The starting design is a 94-residue minibinder that lays its second and third helices against low molecular weight phosphotyrosine protein phosphatase.

Target sequence: MSSERKVLFVCLGNICRSPIAEAVFCNLIEKNDVKDKWAVDSAAIGSWHVGKSPDRRALTVLQKYQIKYNGRARQVAVNDYHEYDFIFGMDDENIDDLKRRAPNNPKAQILLLGDFHPEGDRIIRDPYYDSDIKGFEKCYEQCVRCCEEFLKQYS

Starting binder sequence: MVEKLRREVKKLLKEVAKAAKESGKGVVIIADKDGNLTIESEEETEVIFPLQFDVMRYRNLVRRLNRAKTDKQKEETLEDMIKVLQHMIELLRQ

Predicted starting complex, target first:
Amino acid sequence: MSSERKVLFVCLGNICRSPIAEAVFCNLIEKNDVKDKWAVDSAAIGSWHVGKSPDRRALTVLQKYQIKYNGRARQVAVNDYHEYDFIFGMDDENIDDLKRRAPNNPKAQILLLGDFHPEGDRIIRDPYYDSDIKGFEKCYEQCVRCCEEFLKQYS
Amino acid sequence: MVEKLRREVKKLLKEVAKAAKESGKGVVIIADKDGNLTIESEEETEVIFPLQFDVMRYRNLVRRLNRAKTDKQKEETLEDMIKVLQHMIELLRQ
């Protein structure tokens, strides 16, 4: 009778965008008292940052909103497509990569997180190369809006 | 404004190629027929890993540029490409 749903957030490196999305979703399910109905993780398309903590700017934005995050980067595995109900990419290129790597008949739905944005701000840009924190703040805001709408539709 | 940004990208690609040849860090940058950069490793895996992330990001931005339909989308993509190329040059000259 359990209806626990599993969500995986994916970006290129798992140090900037997908940790923010994971942290935001964890915070939202806790605030809405539905933590027992959802499991969440994040991962990367590539292996370049495996084992690393998120970018300091991502952690700074999360701290501003009093959200703790202790995750470390990992790479998407084939088993993720069978374990998770939803795998979210942050941009169209993430979606292309996720679909190309998918096994036959995956359980997971591969979705663009930004398609849930109520005002159509569908691409969550990679802020890694920015010189300041503003792109990370925008990523956080987009993740909040998108995760709120996703939870509303799938509650 | 798109053409100005395209000229800057071409300029930076030439600088990346030059920095890679001069670095002595054991990487080779090869442009394909479409001008996309590729990296081949020789010896220095730690140096190569940060650069490989940049190369993949740049390739994704080329794909995004090819999808772009408005000048605003093209400009935003080209501006991000410039940031990636500048970061590559910085890494290669350390």

On binder helix 2, F53 sits among the target's loop residues L12, W48, H49, Y128 and Y129, while R63, R64 and R67 face an acidic patch formed by target D91, E93, D96 and D97. Helix 3 meets target R125, Y129 and D130. Every structure and outcome here reflects a computed view of the interface, not a laboratory measurement. Each variant is compared with the parent sequence, the best design up to that point.

D54V/R63N, within the binding region of helix 2, is predicted to have a neutral influence on binding. Valine gives up the hydrogen bond to target Y129, and asparagine trades salt bridges with target D96 and D97 for contact with E93. Binder R59 picks up target D97, which may compensate. Neither mutation is kept.

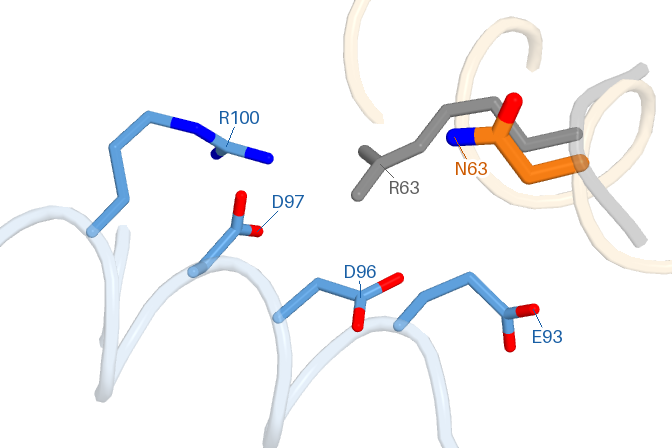
R63N beside target E93, D96, D97 and R100, with the old side chain gray, the new one orange and target residues blue. In every panel, a dashed line is a polar contact in that particular model; the text goes by what most predictions agree on, which may be fewer bonds.

Under R64H, predicted affinity hardly moves. Arginine's salt bridges to target D91 and E93 give way to hydrogen bonds with E93 and packing against I123, apparently an even exchange. The parent sequence stands.

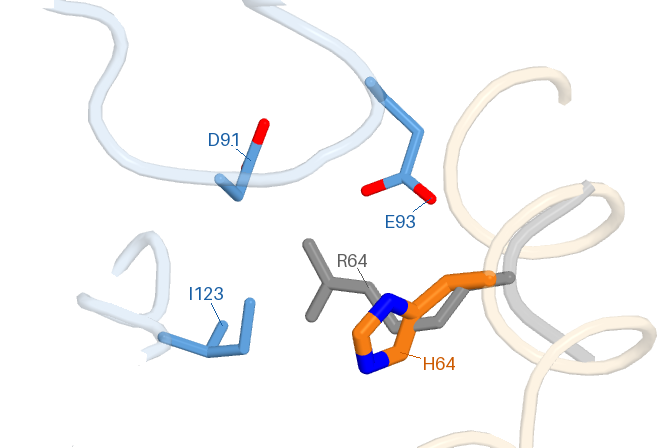
R64H with target D91, E93 and I123.

With F49K, predicted affinity improves over the parent sequence. This helix 2 phenylalanine only grazes target W48, whereas lysine rests against it. Lysine's long chain can lie along an indole ring while its charge stays hydrated, which may account for the gain. F49K is carried forward.

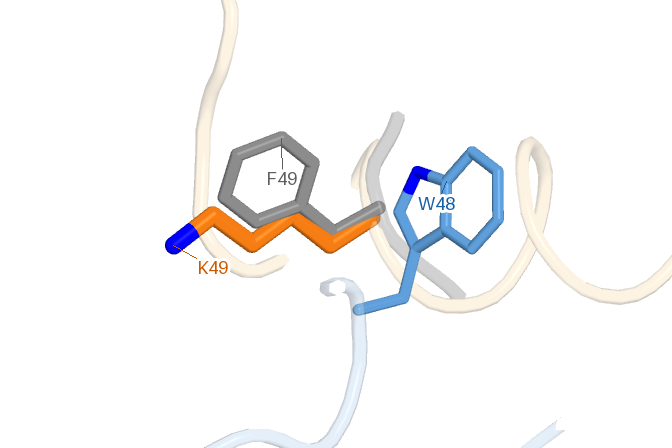
F49K with target W48.

R64Q/K83I is predicted to have little influence on binding and is not kept. Glutamine replaces the salt bridges to target D91 and E93 with a backbone hydrogen bond to E93. On helix 3, isoleucine still touches target Y129 but loses both lysine's attraction to target D130 and its repulsion from R125, so these effects may cancel.

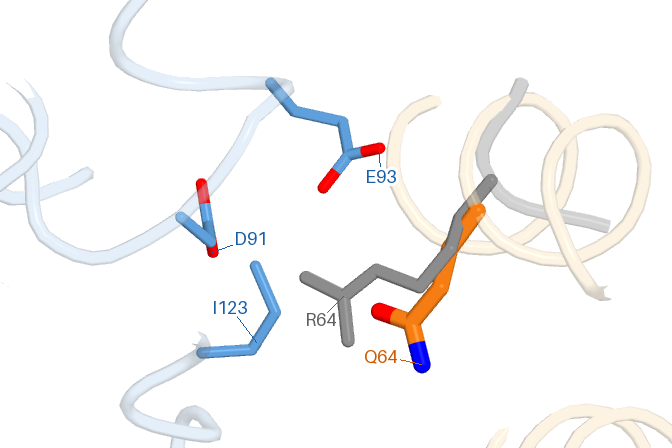
R64Q with target D91, E93 and I123.

Under D54V alone, predicted affinity moves downward. Aspartate both packs against target Y129 and hydrogen-bonds to it, while valine has no polar group and scarcely reaches it. Losing that contact probably causes the decline, even though binder H87 gains a hydrogen bond to the same tyrosine. Earlier, R63N or the different parent sequence may have masked the cost.

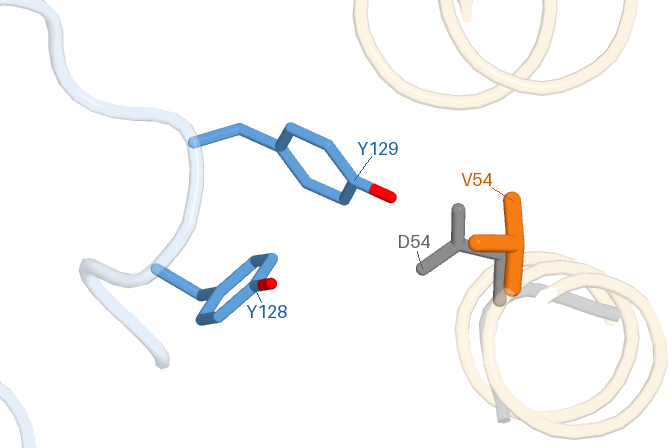
D54V with target Y128 and Y129.

With P50D/M56Q, computed affinity rises above that of the parent sequence. On helix 2, glutamine keeps methionine's contact with target W48 and adds L12. Aspartate lightly brushes target H49 and K52, where proline had no stable contact, and binder E46 gains a salt bridge to target K52. Neither mutation can be credited alone, and both are carried forward.

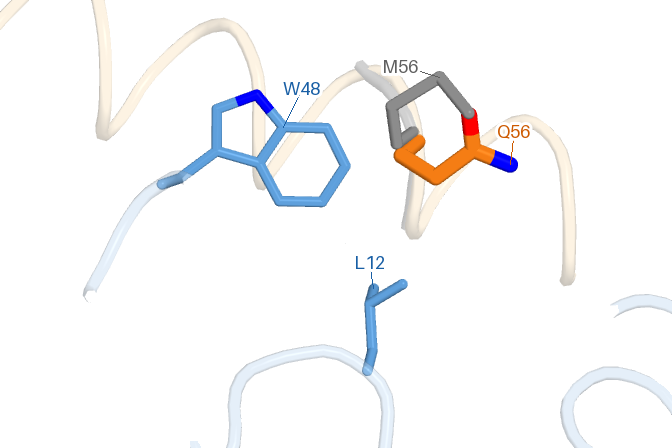
M56Q with target L12 and W48.

N60V, within helix 2, is predicted to strongly disfavor binding. Both side chains lie against target E93, but the variant loses the salt bridges from binder R63 to target D96 and from binder R67 to target E93. A branched, nonpolar side chain may suit this acidic edge less well than a small amide, though the contacts do not fully explain so large a drop.

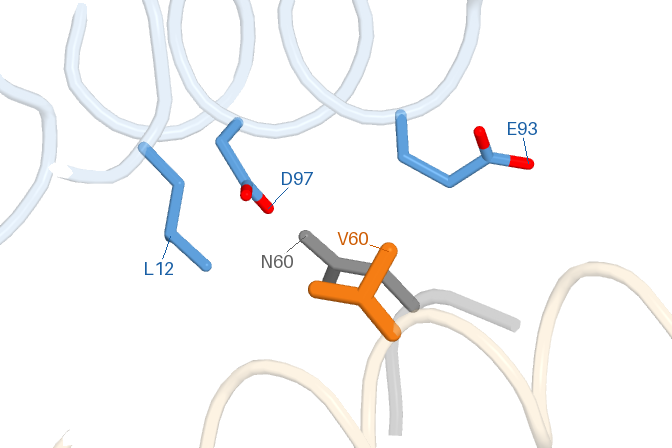
N60V with target L12, E93 and D97.

Under F53H, modelled affinity stays about level. Histidine keeps the packing with target L12, W48, H49 and Y128, loses G13 and Y129, and adds a hydrogen bond to H49. A smaller, polar ring seems an adequate substitute, but the parent sequence retains F53.

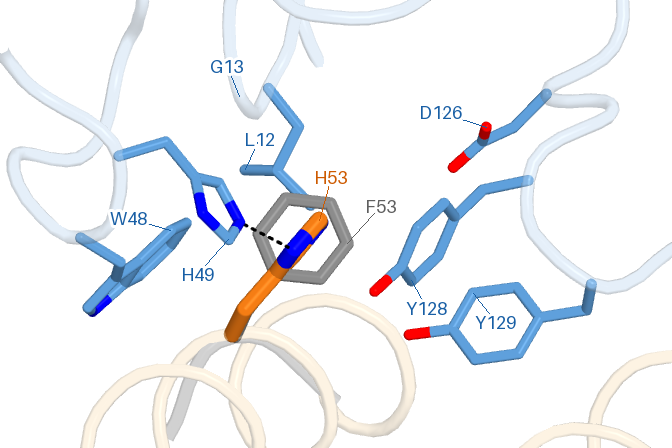
F53H with target L12, W48, H49 and Y128.

With F53D, predicted affinity falls far below that of the parent sequence. Aspartate also hydrogen-bonds to target H49, but of phenylalanine's packing partners only W48 remains. The comparison with histidine suggests that this bond cannot replace a ring, and burying a charge here may add a further cost.

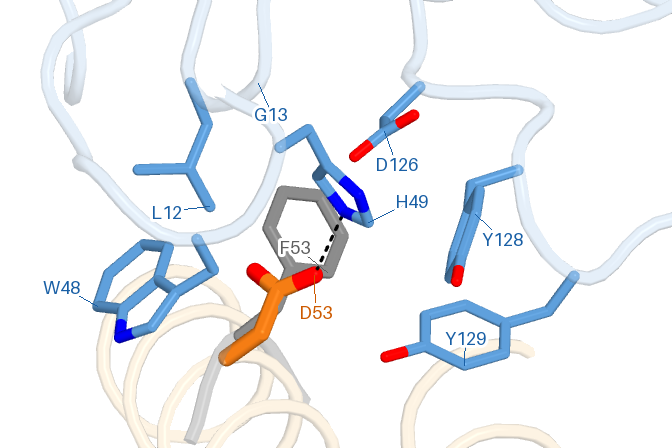
F53D with target L12, W48, H49 and Y128.

R57S, within helix 2, is predicted to favor binding. Arginine touches target L12 and forms salt bridges with D91 and D126, but brings its charge close to target R17. Serine gives all of this up, stays against target Y129 and gains a hydrogen bond to it. A small, neutral residue plausibly fits better here, although binder R64 now approaches target R17. Salt bridges are thus no guarantee of a better design. R57S is carried forward.

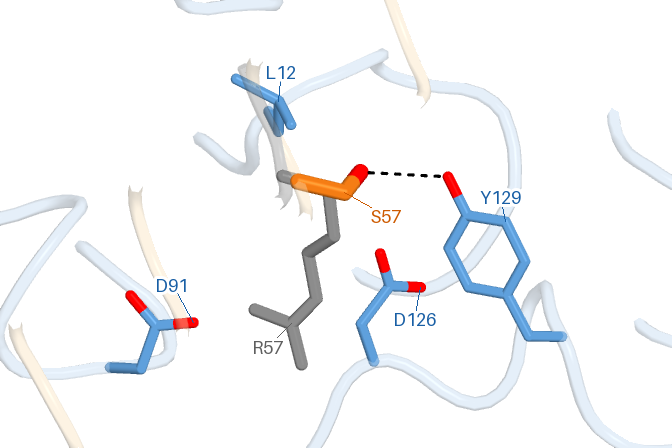
R57S with target L12, D91, D126 and Y129.

Under F53A, predicted affinity moves sharply downward. A methyl group replaces the ring that touched target L12, G13, W48, H49 and Y128. The variant cannot be placed reliably on the target, so its contacts are unknown, but an emptied pocket is the likely cause.

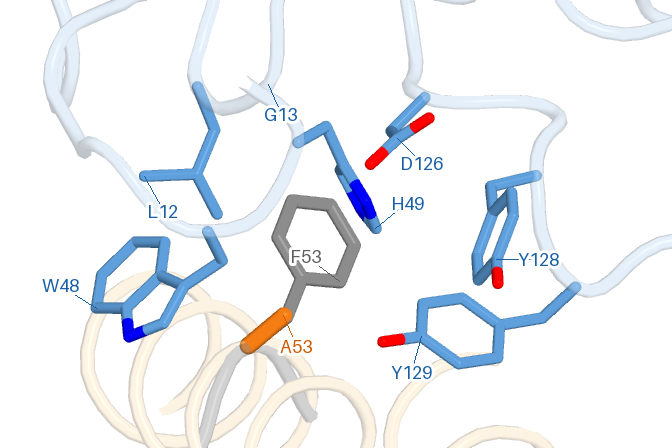
F53A laid onto the parent sequence's pose, with target L12, G13, W48, H49 and Y128.

With V84M, expected affinity is diminished relative to the parent sequence. Either residue on helix 3 rests on target Y129. Elsewhere, binder Q52 loses a hydrogen bond to target W48, binder R63 its salt bridge to target D96, and binder D80 its packing with target R125. The longer side chain may nudge the helices out of position.

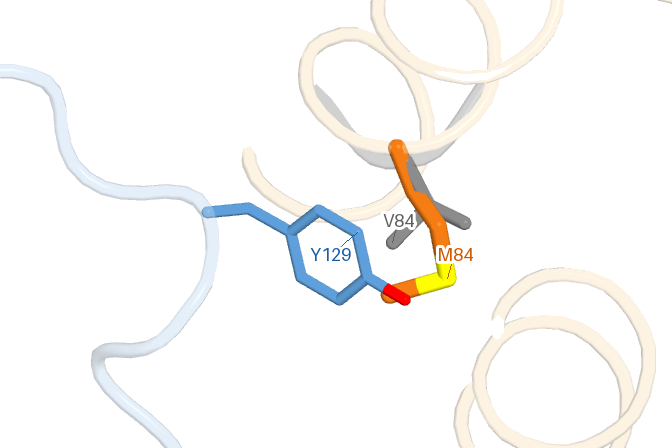
V84M with target Y129.

F53H, now in the parent sequence carrying S57, is predicted to be neutral for binding. Histidine again holds target L12, W48, H49 and Y128, exchanging contact with G13 for a hydrogen bond to H49. This supports the inference that the flat ring matters most. F53 stays.

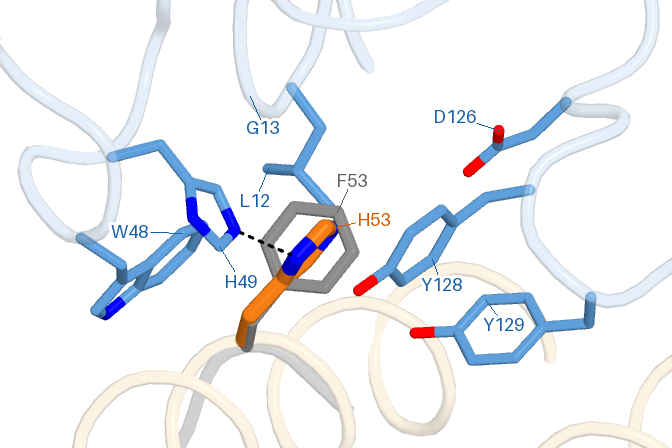
F53H with target L12, G13, W48, H49 and Y128.

Under F53I/R63H, predicted affinity moves downward. Isoleucine reaches only target W48. Histidine keeps contact with target E93 but loses the salt bridges to D96 and D97, along with the repulsion from R100. Loss of the ring fits the other results at binder position 53, but this variant cannot separate the two mutations.

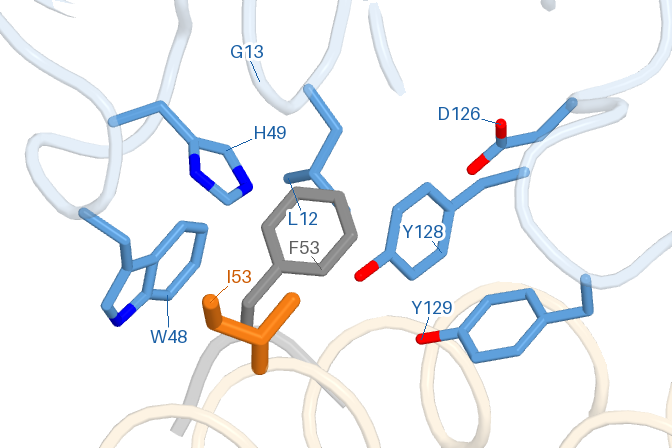
F53I with target L12, W48, H49 and Y128.

With S57K, computed affinity drops below that of the parent sequence. Lysine behaves much like the earlier arginine: it touches target L12 and Y129, pairs with D126 and approaches R17. Serine's hydrogen bond to target Y129 is lost. Both long cations rank below serine, suggesting that their salt bridges do not repay those costs.

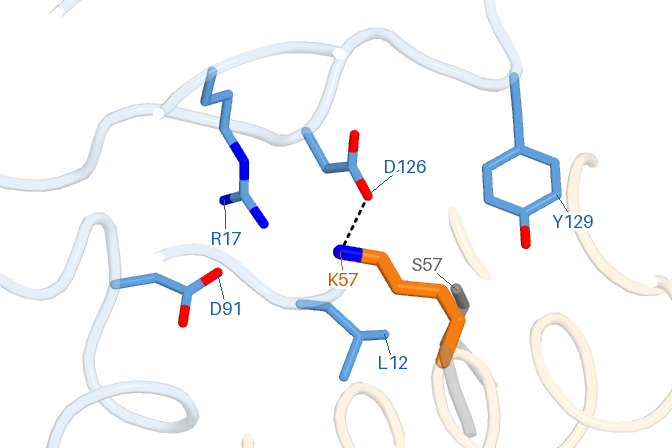
S57K with target L12, R17, D91, D126 and Y129.

Q56L/N60K, within helix 2, is predicted to disfavor binding by a wide margin. Leucine still meets target L12 and W48, and lysine still meets target E93, while binder R63 loses its hold on target E93 and D96. These contacts explain little of the drop. N60V makes position 60 a suspect, but Q56L may contribute too.

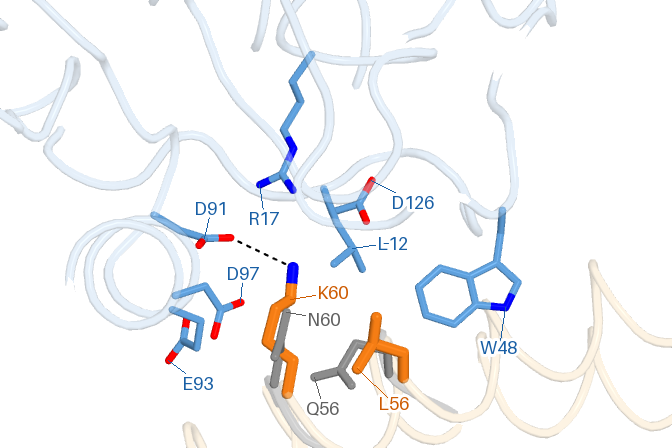
Q56L/N60K with target L12, R17, W48, E93 and D97.

The best design overall is F49K/P50D/M56Q/R57S. Its interface is modelled with confidence, and it is predicted to bind far better than the start.

Final binder sequence: MVEKLRREVKKLLKEVAKAAKESGKGVVIIADKDGNLTIESEEETEVIKDLQFDVQSYRNLVRRLNRAKTDKQKEETLEDMIKVLQHMIELLRQ

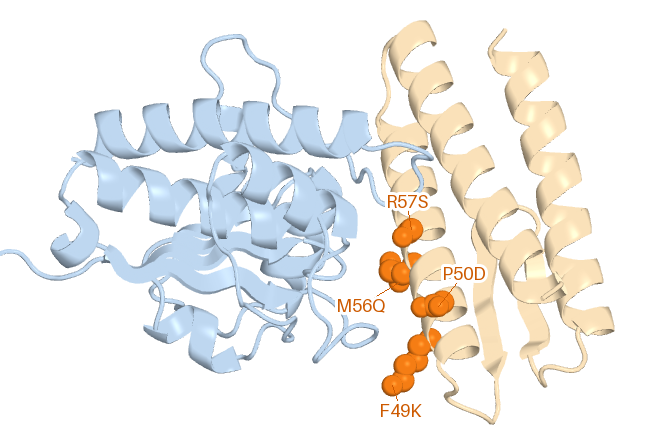
The whole final complex, with the target pale blue, the binder pale orange and side chains that differ from the start as orange spheres.

Against this target, the predictions favor a flat ring at binder position 53, phenylalanine or histidine, seated among target L12, W48, H49 and Y128. Binder Q52 and Q56 flank it against target W48. Lysine is favored over phenylalanine at binder position 49, although its packing on that tryptophan does not persist in the final model, and binder D50 and Q56 are supported only as a pair. Target Y129 is best served by hydrogen bonds from the short, polar binder residues D54 and S57, with V84 and H87 packed alongside. At the target's acidic patch, the predictions favor keeping binder N60. Binder R63, R64 and R67 supply salt bridges there, though position 64 also accepts histidine.

In the binder, the predictions argue against removing the ring at 53, placing valine at 54 or 60, putting a long cation at 57, enlarging 84 to methionine, or combining Q56L with N60K.